# A nanobody against the strands and loops of ApaG

The surface this nanobody covers on ApaG, a protein from Candidatus Mesenet, is a set of β-strands and their flanking loops, where aromatic and aliphatic side chains lie among charged ones. Every structure here is computed, and every binding outcome is inferred from those structures without measurement.

Target: MSLELQYSCITNEIRVTVQPPFYVDERSTPHKDRYAWFYCIKIKNNGCLTVQLLKRYWKLIDYTGKVDEISEIGIMGEQPILRPGEVFEYISGTYLNAPSGIMQGKYEFISDNSELFEVKIPLFSLDSPYMNKRPH

Starting nanobody: QVQLQESGGGLVQAGGSLRLSCAASAALSDIGLVGWYRQAPGKERAAAAAASRGGTTYAADSVKGRFTISRDNAKNTVYLQMNSLKPEDTAVYYCAALPESRPDLAYWGQGTQVTVSS

Co-folded model of the target and the binder:
């Protein structure tokens, strides 16, 4: 049983769940102004049709308001097919030049009946020990 | 583009140990995140362990305490030390490199089979 919060939302019967990002301390490297996080995403098809993920879109916003956007085919080099009840789970990571920010996005899917649709990724925060703290 | 080649898979008895290697065509110090994923028969590919350039590691709950990821920058090689192996660890193990510039982008090796007999 996890005591951690999860980020979750459902769109068109596809549930996207993001575990709270895990901060990765890289401040001992030459690029100590870089901040990194791991995140794990689970995508579950709660619907009655088989669907296939085609594209991903990400929007990253750091605490200064700097925005980075990505719109690319697939995830992790794949375009997973999800039959009813199936789950695709992956772990990935991201970097910011700031100690905190947020990520949000969406996937584009196609169903067995050739309908294209979007699935929201819940907005989640990228928090680090260095946001609003004095270094030791 | 990074090319990755796994080695070290094979057949091992339950309770045994195995060390996987992953040779990278590019300097590991230039790659932000490396990892080992596995795919058991009939299952989806799932992360087993990951390591950042700075040495922070992650291990999935199912392997925590038994699997240790490491990197050797001088040899451009990533390792997965697997101890106390169980039959449910049977899978194809894939090395992955995730460049820092694009979330959810990965370069994969071709995989190496690990089979754990009871």
């Amino acid at each position: 049983m996890s005591l951690e919060l999860q980020y979750s939302c459902i769109t068109n019967e596809i549930r996207v769940t993001v575990q709270p990002p895990f901060y990765v301390d890289e401040r001992s490297t030459p690029h100590k102004d870089r901040y990194a996080w791991f995140y794990c995403i689970k995508i579950k098809n709660n619907g009655c049709l088989t669907v296939q993920l085609l594209k991903r879109y990400w929007k990253l916003i750091d605490y200064t308001g700097k925005v980075d956007e990505i719109s690319e085919i697939g995830i992790m080099g794949e375009q997973p097919i999800l039959r009813p009840g199936e789950v695709f789970e992956y772990i990935s990571g991201t970097y910011l030049n700031a100690p905190s920010g947020i990520m949000q996005g969406k996937y584009e899917f196609i169903s067995d009946n050739s309908e294209l649709f979007e699935v929201k990724i819940p907005l989640f925060s990228l928090d680090s020990p260095y946001m609003n703290k004095r270094p030791h | 583009q990074v090319q990755l080649q796994e080695s070290g898979g094979g057949l091992v008895q339950a309770g045994g140990s195995l060390r996987l290697s992953c040779a990278a065509s590019a300097a590991l110090s230039d790659i932000g995140l490396v990892g080992w994923y596995r795919q058991a028969p009939g299952k989806e590919r799932a992360a087993a362990a990951a390591a950042s350039r700075g040495g922070t590691t992650y291990a999935a709950d199912s392997v925590k305490g038994r699997f240790t990821i490491s990197r050797d920058n001088a040899k451009n090689t990533v390792y997965l030390q697997m101890n106390s192996l169980k039959p449910e660890d049977t899978a194809v193990y894939y090395c992955a490199a995730l460049p820092e510039s694009r979330p959810d982008l990965a370069y994969w090796g071709q995989g190496t089979q690990v089979t754990v007999s009871s």

Numbering is sequential along each chain, with no antibody scheme. Substitutions are always in the binder, and each mutant is built on and compared with the current lead, initially the starting nanobody.

## The CDR3 loop

If R102L is introduced, the predicted verdict for binding is impairment. The arginine forms a salt bridge with target E72, which leucine cannot make. The mutant has no reliable modelled placement, so blaming the lost charge pair is an inference.

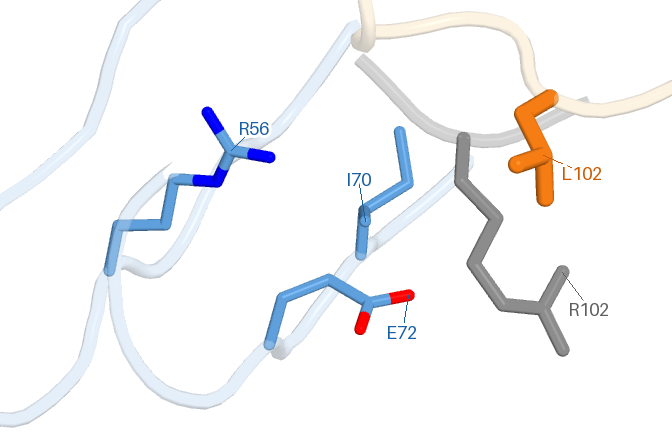
R102L near target R56, I70 and E72, with the old side chain gray, the new one orange and target residues blue. Each close-up shows one of several predicted models, with close polar atoms joined by dashes; only those that persist from model to model count as bonds in the text.

If P103V were made, binding would probably be severely compromised. The proline rests against target L60, I70 and M103, and its backbone hydrogen-bonds to target R56. The mutant cannot be placed with confidence. Valine is also nonpolar, so the ring's shape or its restraint on the backbone may be what matters.

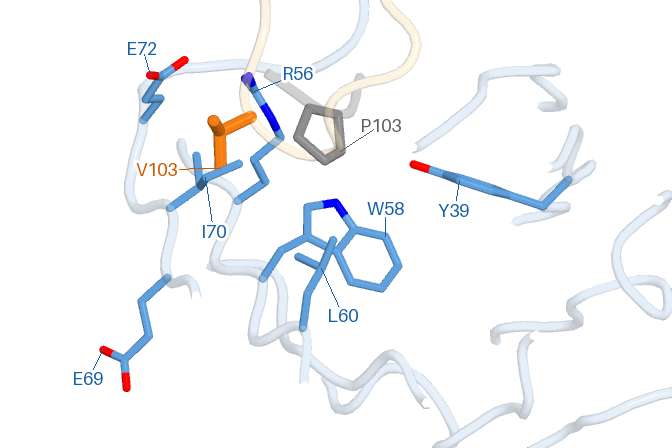
P103V laid onto the earlier pose, near target R56, W58, L60 and I70.

Per the model, L98D probably lowers affinity sharply. The leucine lies against target M76 and S92, and no dependable pose emerges with aspartate. A carboxylate beside methionine would plausibly give up water while providing little hydrophobic contact.

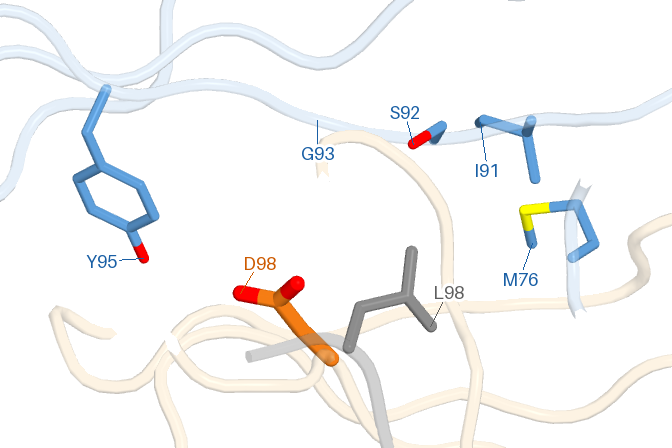
L98D laid onto the earlier pose, near target M76, I91 and S92.

The sequence containing L105V is predicted to bind more tightly and becomes the current lead. Leucine only grazes target R56, while valine grazes target R56, E72 and M76, which hardly explains the gain. The smaller side chain may let the binder settle differently: it moves, the G42 backbone gains a hydrogen bond to target R83, and binder D104 meets target I75. Less helpfully, binder A50 leaves target F38, and binder R53 nears the like-charged target R34.

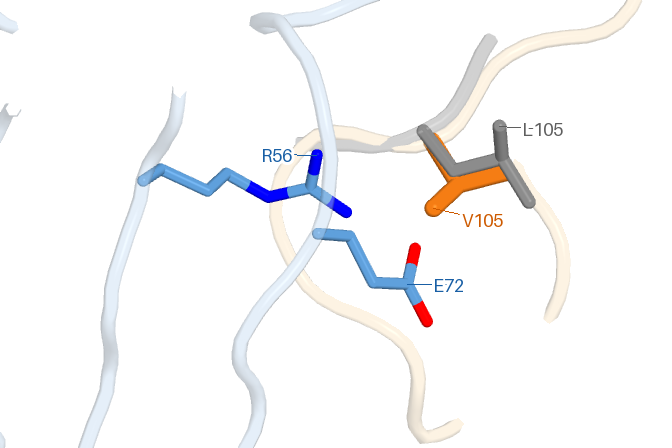
L105V beside target R56 and E72.

G54S, R102L and D104A on the binder: predicted binding is far down against the current lead. G54, in CDR2, only brushes target E26, and R102 pairs with target E72. D104 hydrogen-bonds to target Y39, W58, Y90 and S92 and forms a salt bridge with target R56. Alanine cannot sustain that side-chain network, but with several substitutions and no trustworthy pose, the blame cannot be divided.

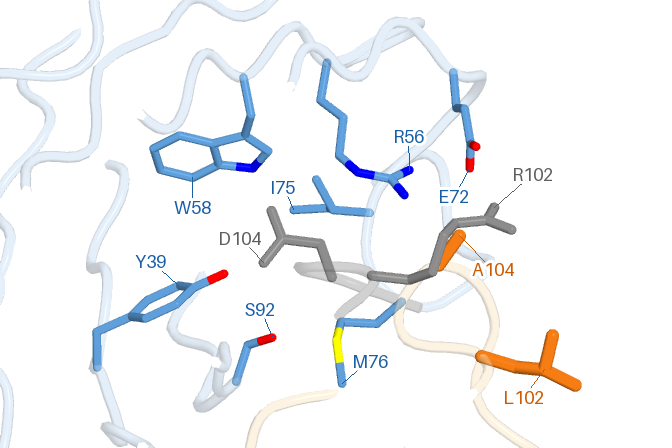
D104A and R102L laid onto the earlier pose, near target Y39, R56, W58, E72 and S92.

R102L, now alone on the lead carrying V105, likely disfavors complex formation strongly. Leucine finds target W58 and I70, but the E72 salt bridge is gone. The binder also moves, so its S52 leaves target V24 and F38 and its R53 loses a salt bridge to target E26. Nonpolar contact appears a poor trade for the charge pair.

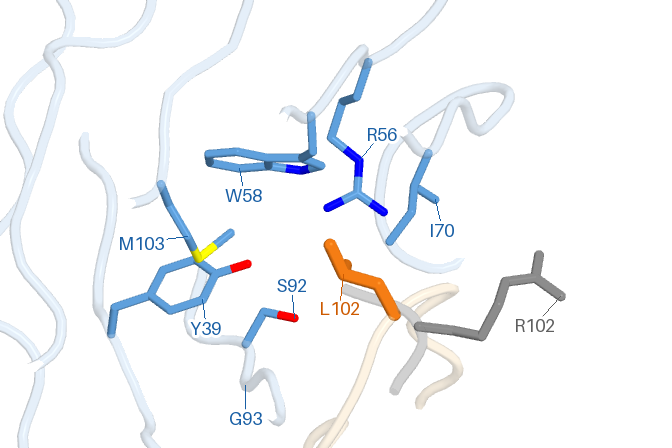
R102L near target R56, W58, I70 and M103.

## CDR2 together with CDR3

If G54I, Y58F and E100N are introduced, the predicted verdict is improvement, and all three carry forward in the current lead. Isoleucine lies against target V24 and D25, where glycine merely skimmed E26. Phenylalanine keeps target F38 and I91 but gives up the tyrosine's hydrogen bond to target Q19 and its contact with F22 and C40. Asparagine trades a salt bridge with target R34 for a fit along target G93, T94 and Y95. The added packing may outweigh the lost polar bonds, though no substitution can be credited individually.

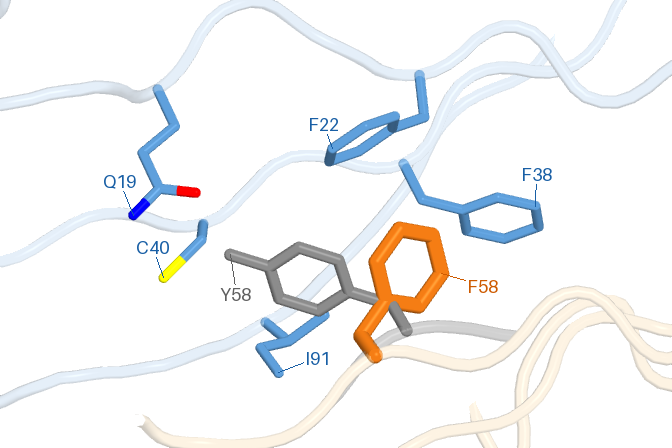
Y58F near target Q19, F22, F38, C40 and I91.

If R53S, T56N and D104A were made, binding would probably be badly compromised. Serine loses the arginine's hydrogen bonds to target H31 and Y95 and only skims target V24. Asparagine reaches target F22, whereas threonine grazed V24. Alanine at 104 retains just a contact with target S92, and the binder changes position. Loss of the aspartate's network is a likely contributor, but it is not isolated here.

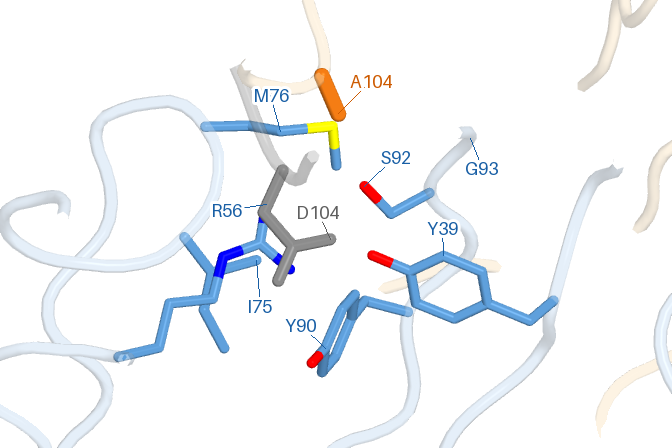
D104A near target Y39, R56, Y90 and S92.

## The tip of CDR3

Per the model, S101R, P103V and D104S probably lower affinity steeply. S101 has little contact beyond a brush with target Y95, but P103 and D104 are both closely engaged. The mutant's placement is too uncertain to read new contacts. P103V was already damaging alone, and serine at 104 lacks the charge to pair with target R56.

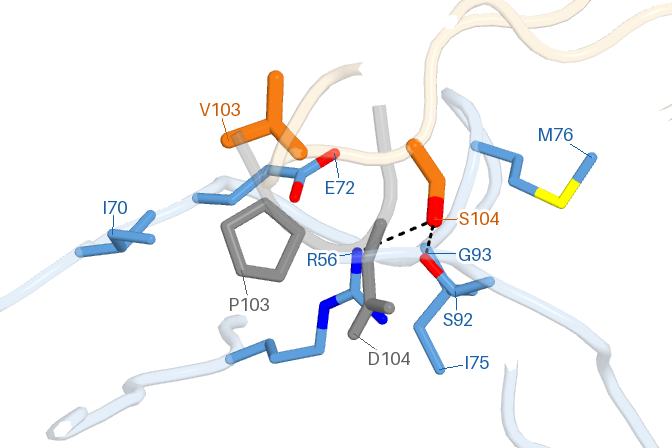
D104S and P103V near target R56, I70, I75 and S92.

The sequence containing P99Y, P103W and V105Y is predicted to bind much more loosely. Tryptophan lies against target E72, abandoning the proline's site among target W58, L60, I70 and M103. Y99 trades a faint contact with target Y95 for one with F38, and Y105 loses even the valine's light contacts. The binder is displaced, suggesting that the loop cannot seat this much aromatic bulk.

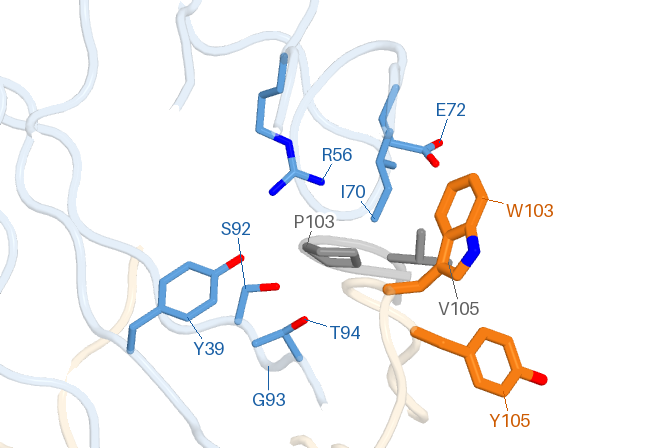
P103W and V105Y near target R56, I70, E72 and S92.

## CDR2 and the contacts beside CDR3

S52E, R102I and A106V on the binder: predicted binding drops far below the current lead. Binder S52 touched target V24 and R102 paired with target E72, but neither replacement holds a stable contact. Valine at 106 keeps target M76 and adds S92, although in a different binding orientation. The result is consistent with a need for the E72 salt bridge, without singling it out.

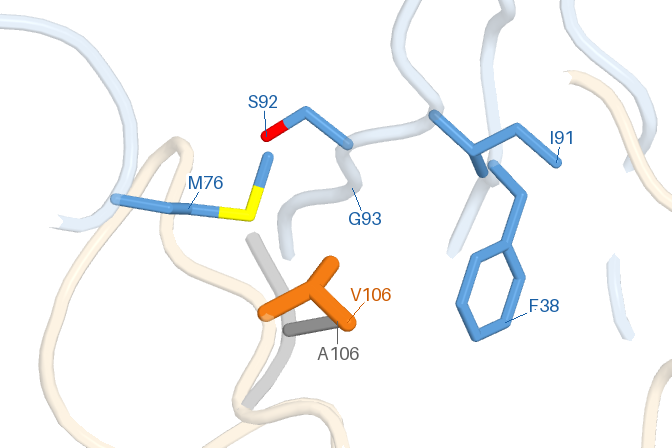
A106V, with the old binder laid onto the new pose, near target M76, I91 and S92.

The combination I54K, T56D and P103F likely disfavors complex formation by a wide margin. Lysine swaps contact with target V24 and D25 for a hydrogen bond to the target Y23 backbone, and aspartate reaches target F22. Phenylalanine keeps target I70 and gains backbone hydrogen bonds to target S92 and G93, but loses W58, L60 and M103. With the binder repositioned, the larger ring again seems a poor stand-in for proline.

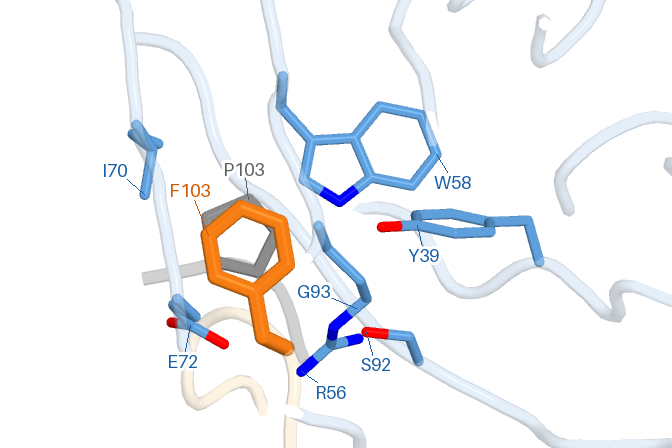
P103F near target W58, I70, S92 and G93.

If T56N is introduced alone, the predicted verdict is impairment. Asparagine meets target F22 in place of the threonine's light touch on V24. Meanwhile binder F58 loses target F38, and the D104 backbone loses its hydrogen bond to target R56. The new contact may come at the expense of better ones elsewhere.

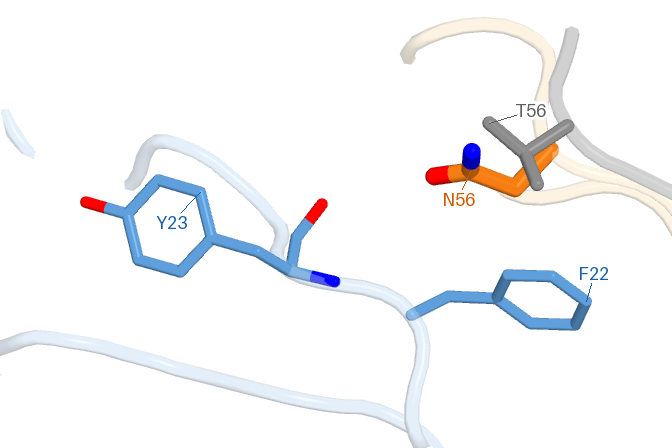
T56N, with the old binder laid onto the new pose, beside target F22 and Y23.

## CDR1, CDR2 and the loop around target E26

If G32V, I54A and P99H were made, binding would probably be compromised. Valine in CDR1 firms up the glycine's slight contact with target E26 and Y95, while histidine, like proline, only skims Y95. Alanine gives up the isoleucine's hold on target V24 and D25, though its backbone hydrogen-bonds to E26. Binder N100 and P103 also lose target G93 and W58, respectively. These losses may together outweigh the gains.

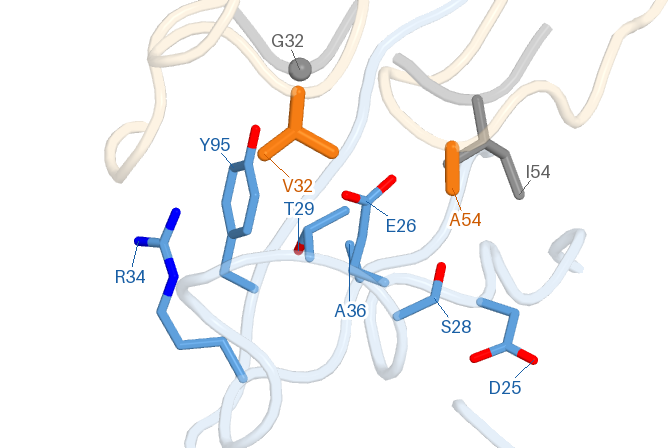
G32V and I54A near target D25, E26, R34 and Y95.

Per the model, R53H, N100Q and R102A probably lower affinity greatly. Histidine exchanges target E26, H31 and Y95 for V24 and the D25 backbone. Glutamine leaves target G93 and T94 for E26, with a backbone hydrogen bond to Y95. Alanine cannot pair with target E72, and the binder slides. Removing both arginines plausibly costs anchoring in both CDR2 and CDR3.

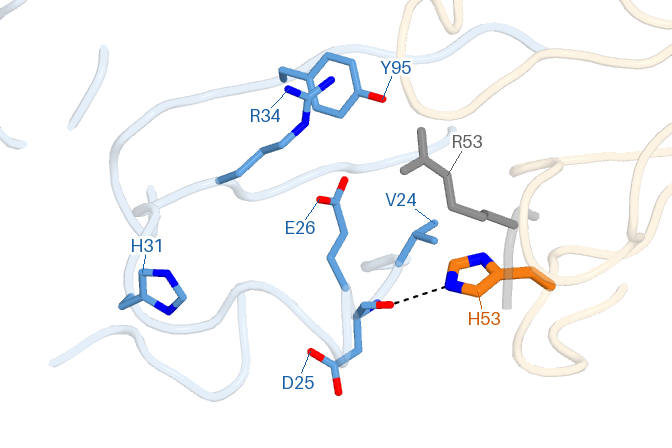
R53H near target V24, D25, E26, H31 and Y95.

The sequence containing F58K is predicted to bind with about unchanged tightness, and the current lead stays. Lysine leaves target F38 and I91, lies against target F22 and hydrogen-bonds to the Y23 backbone. The binder adopts a different orientation, so the tie does not show that lysine suits the phenylalanine's site.

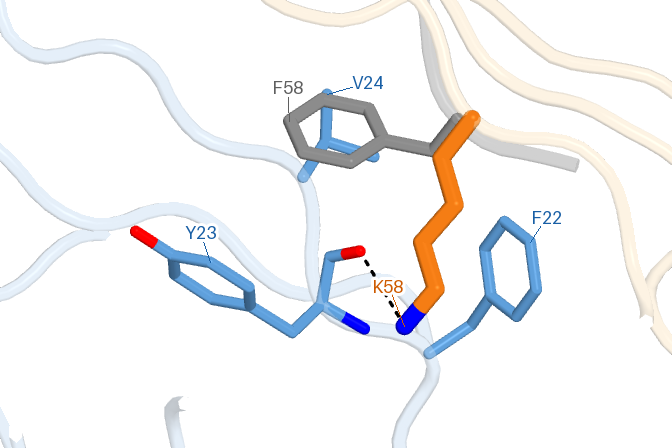
F58K, with the old binder laid onto the new pose, near target F22, Y23 and V24.

## The whole interface

The best design overall carries G54I, Y58F, E100N and L105V. Its predicted binding is far better than the starting nanobody's, and its interface is modelled with confidence.

Final nanobody: QVQLQESGGGLVQAGGSLRLSCAASAALSDIGLVGWYRQAPGKERAAAAAASRIGTTFAADSVKGRFTISRDNAKNTVYLQMNSLKPEDTAVYYCAALPNSRPDVAYWGQGTQVTVSS

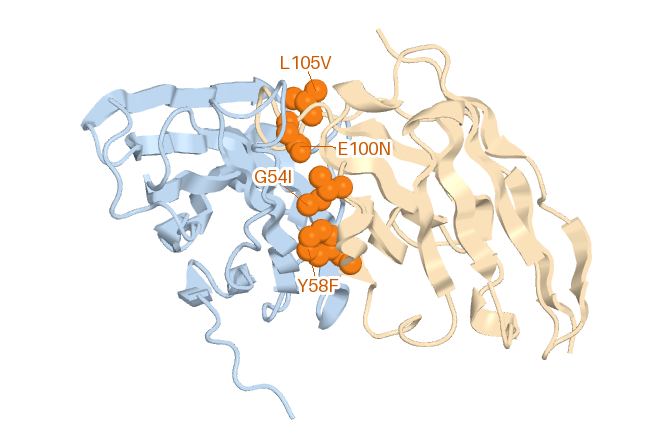
The final complex, target pale blue and binder pale orange, with side chains that differ from the start as orange spheres.

The predictions favor an interface carried by CDR3: nonpolar L98 against target M76, positive R102 opposite target E72, and compact P103 among target W58, L60, I70 and M103. They also favor acidic D104 amid target Y39, R56, W58, Y90 and S92, though it is only ever changed alongside other positions. At 105, valine is preferred to leucine.

Around this core, the predictions favor I54 against target V24 and D25, F58 against target F38 and I91, and N100 along target G93 to Y95, as a set. Binder R53 supplies hydrogen bonds to target H31 and Y95. Framework Y37 and W108 cover target M76 and R45 pairs with target E78, but these are untested.

The changes to avoid, according to the predictions, are aspartate at 98, an uncharged residue at 102, valine or a bulky aromatic at 103, loss of the carboxylate at 104 and asparagine at 56.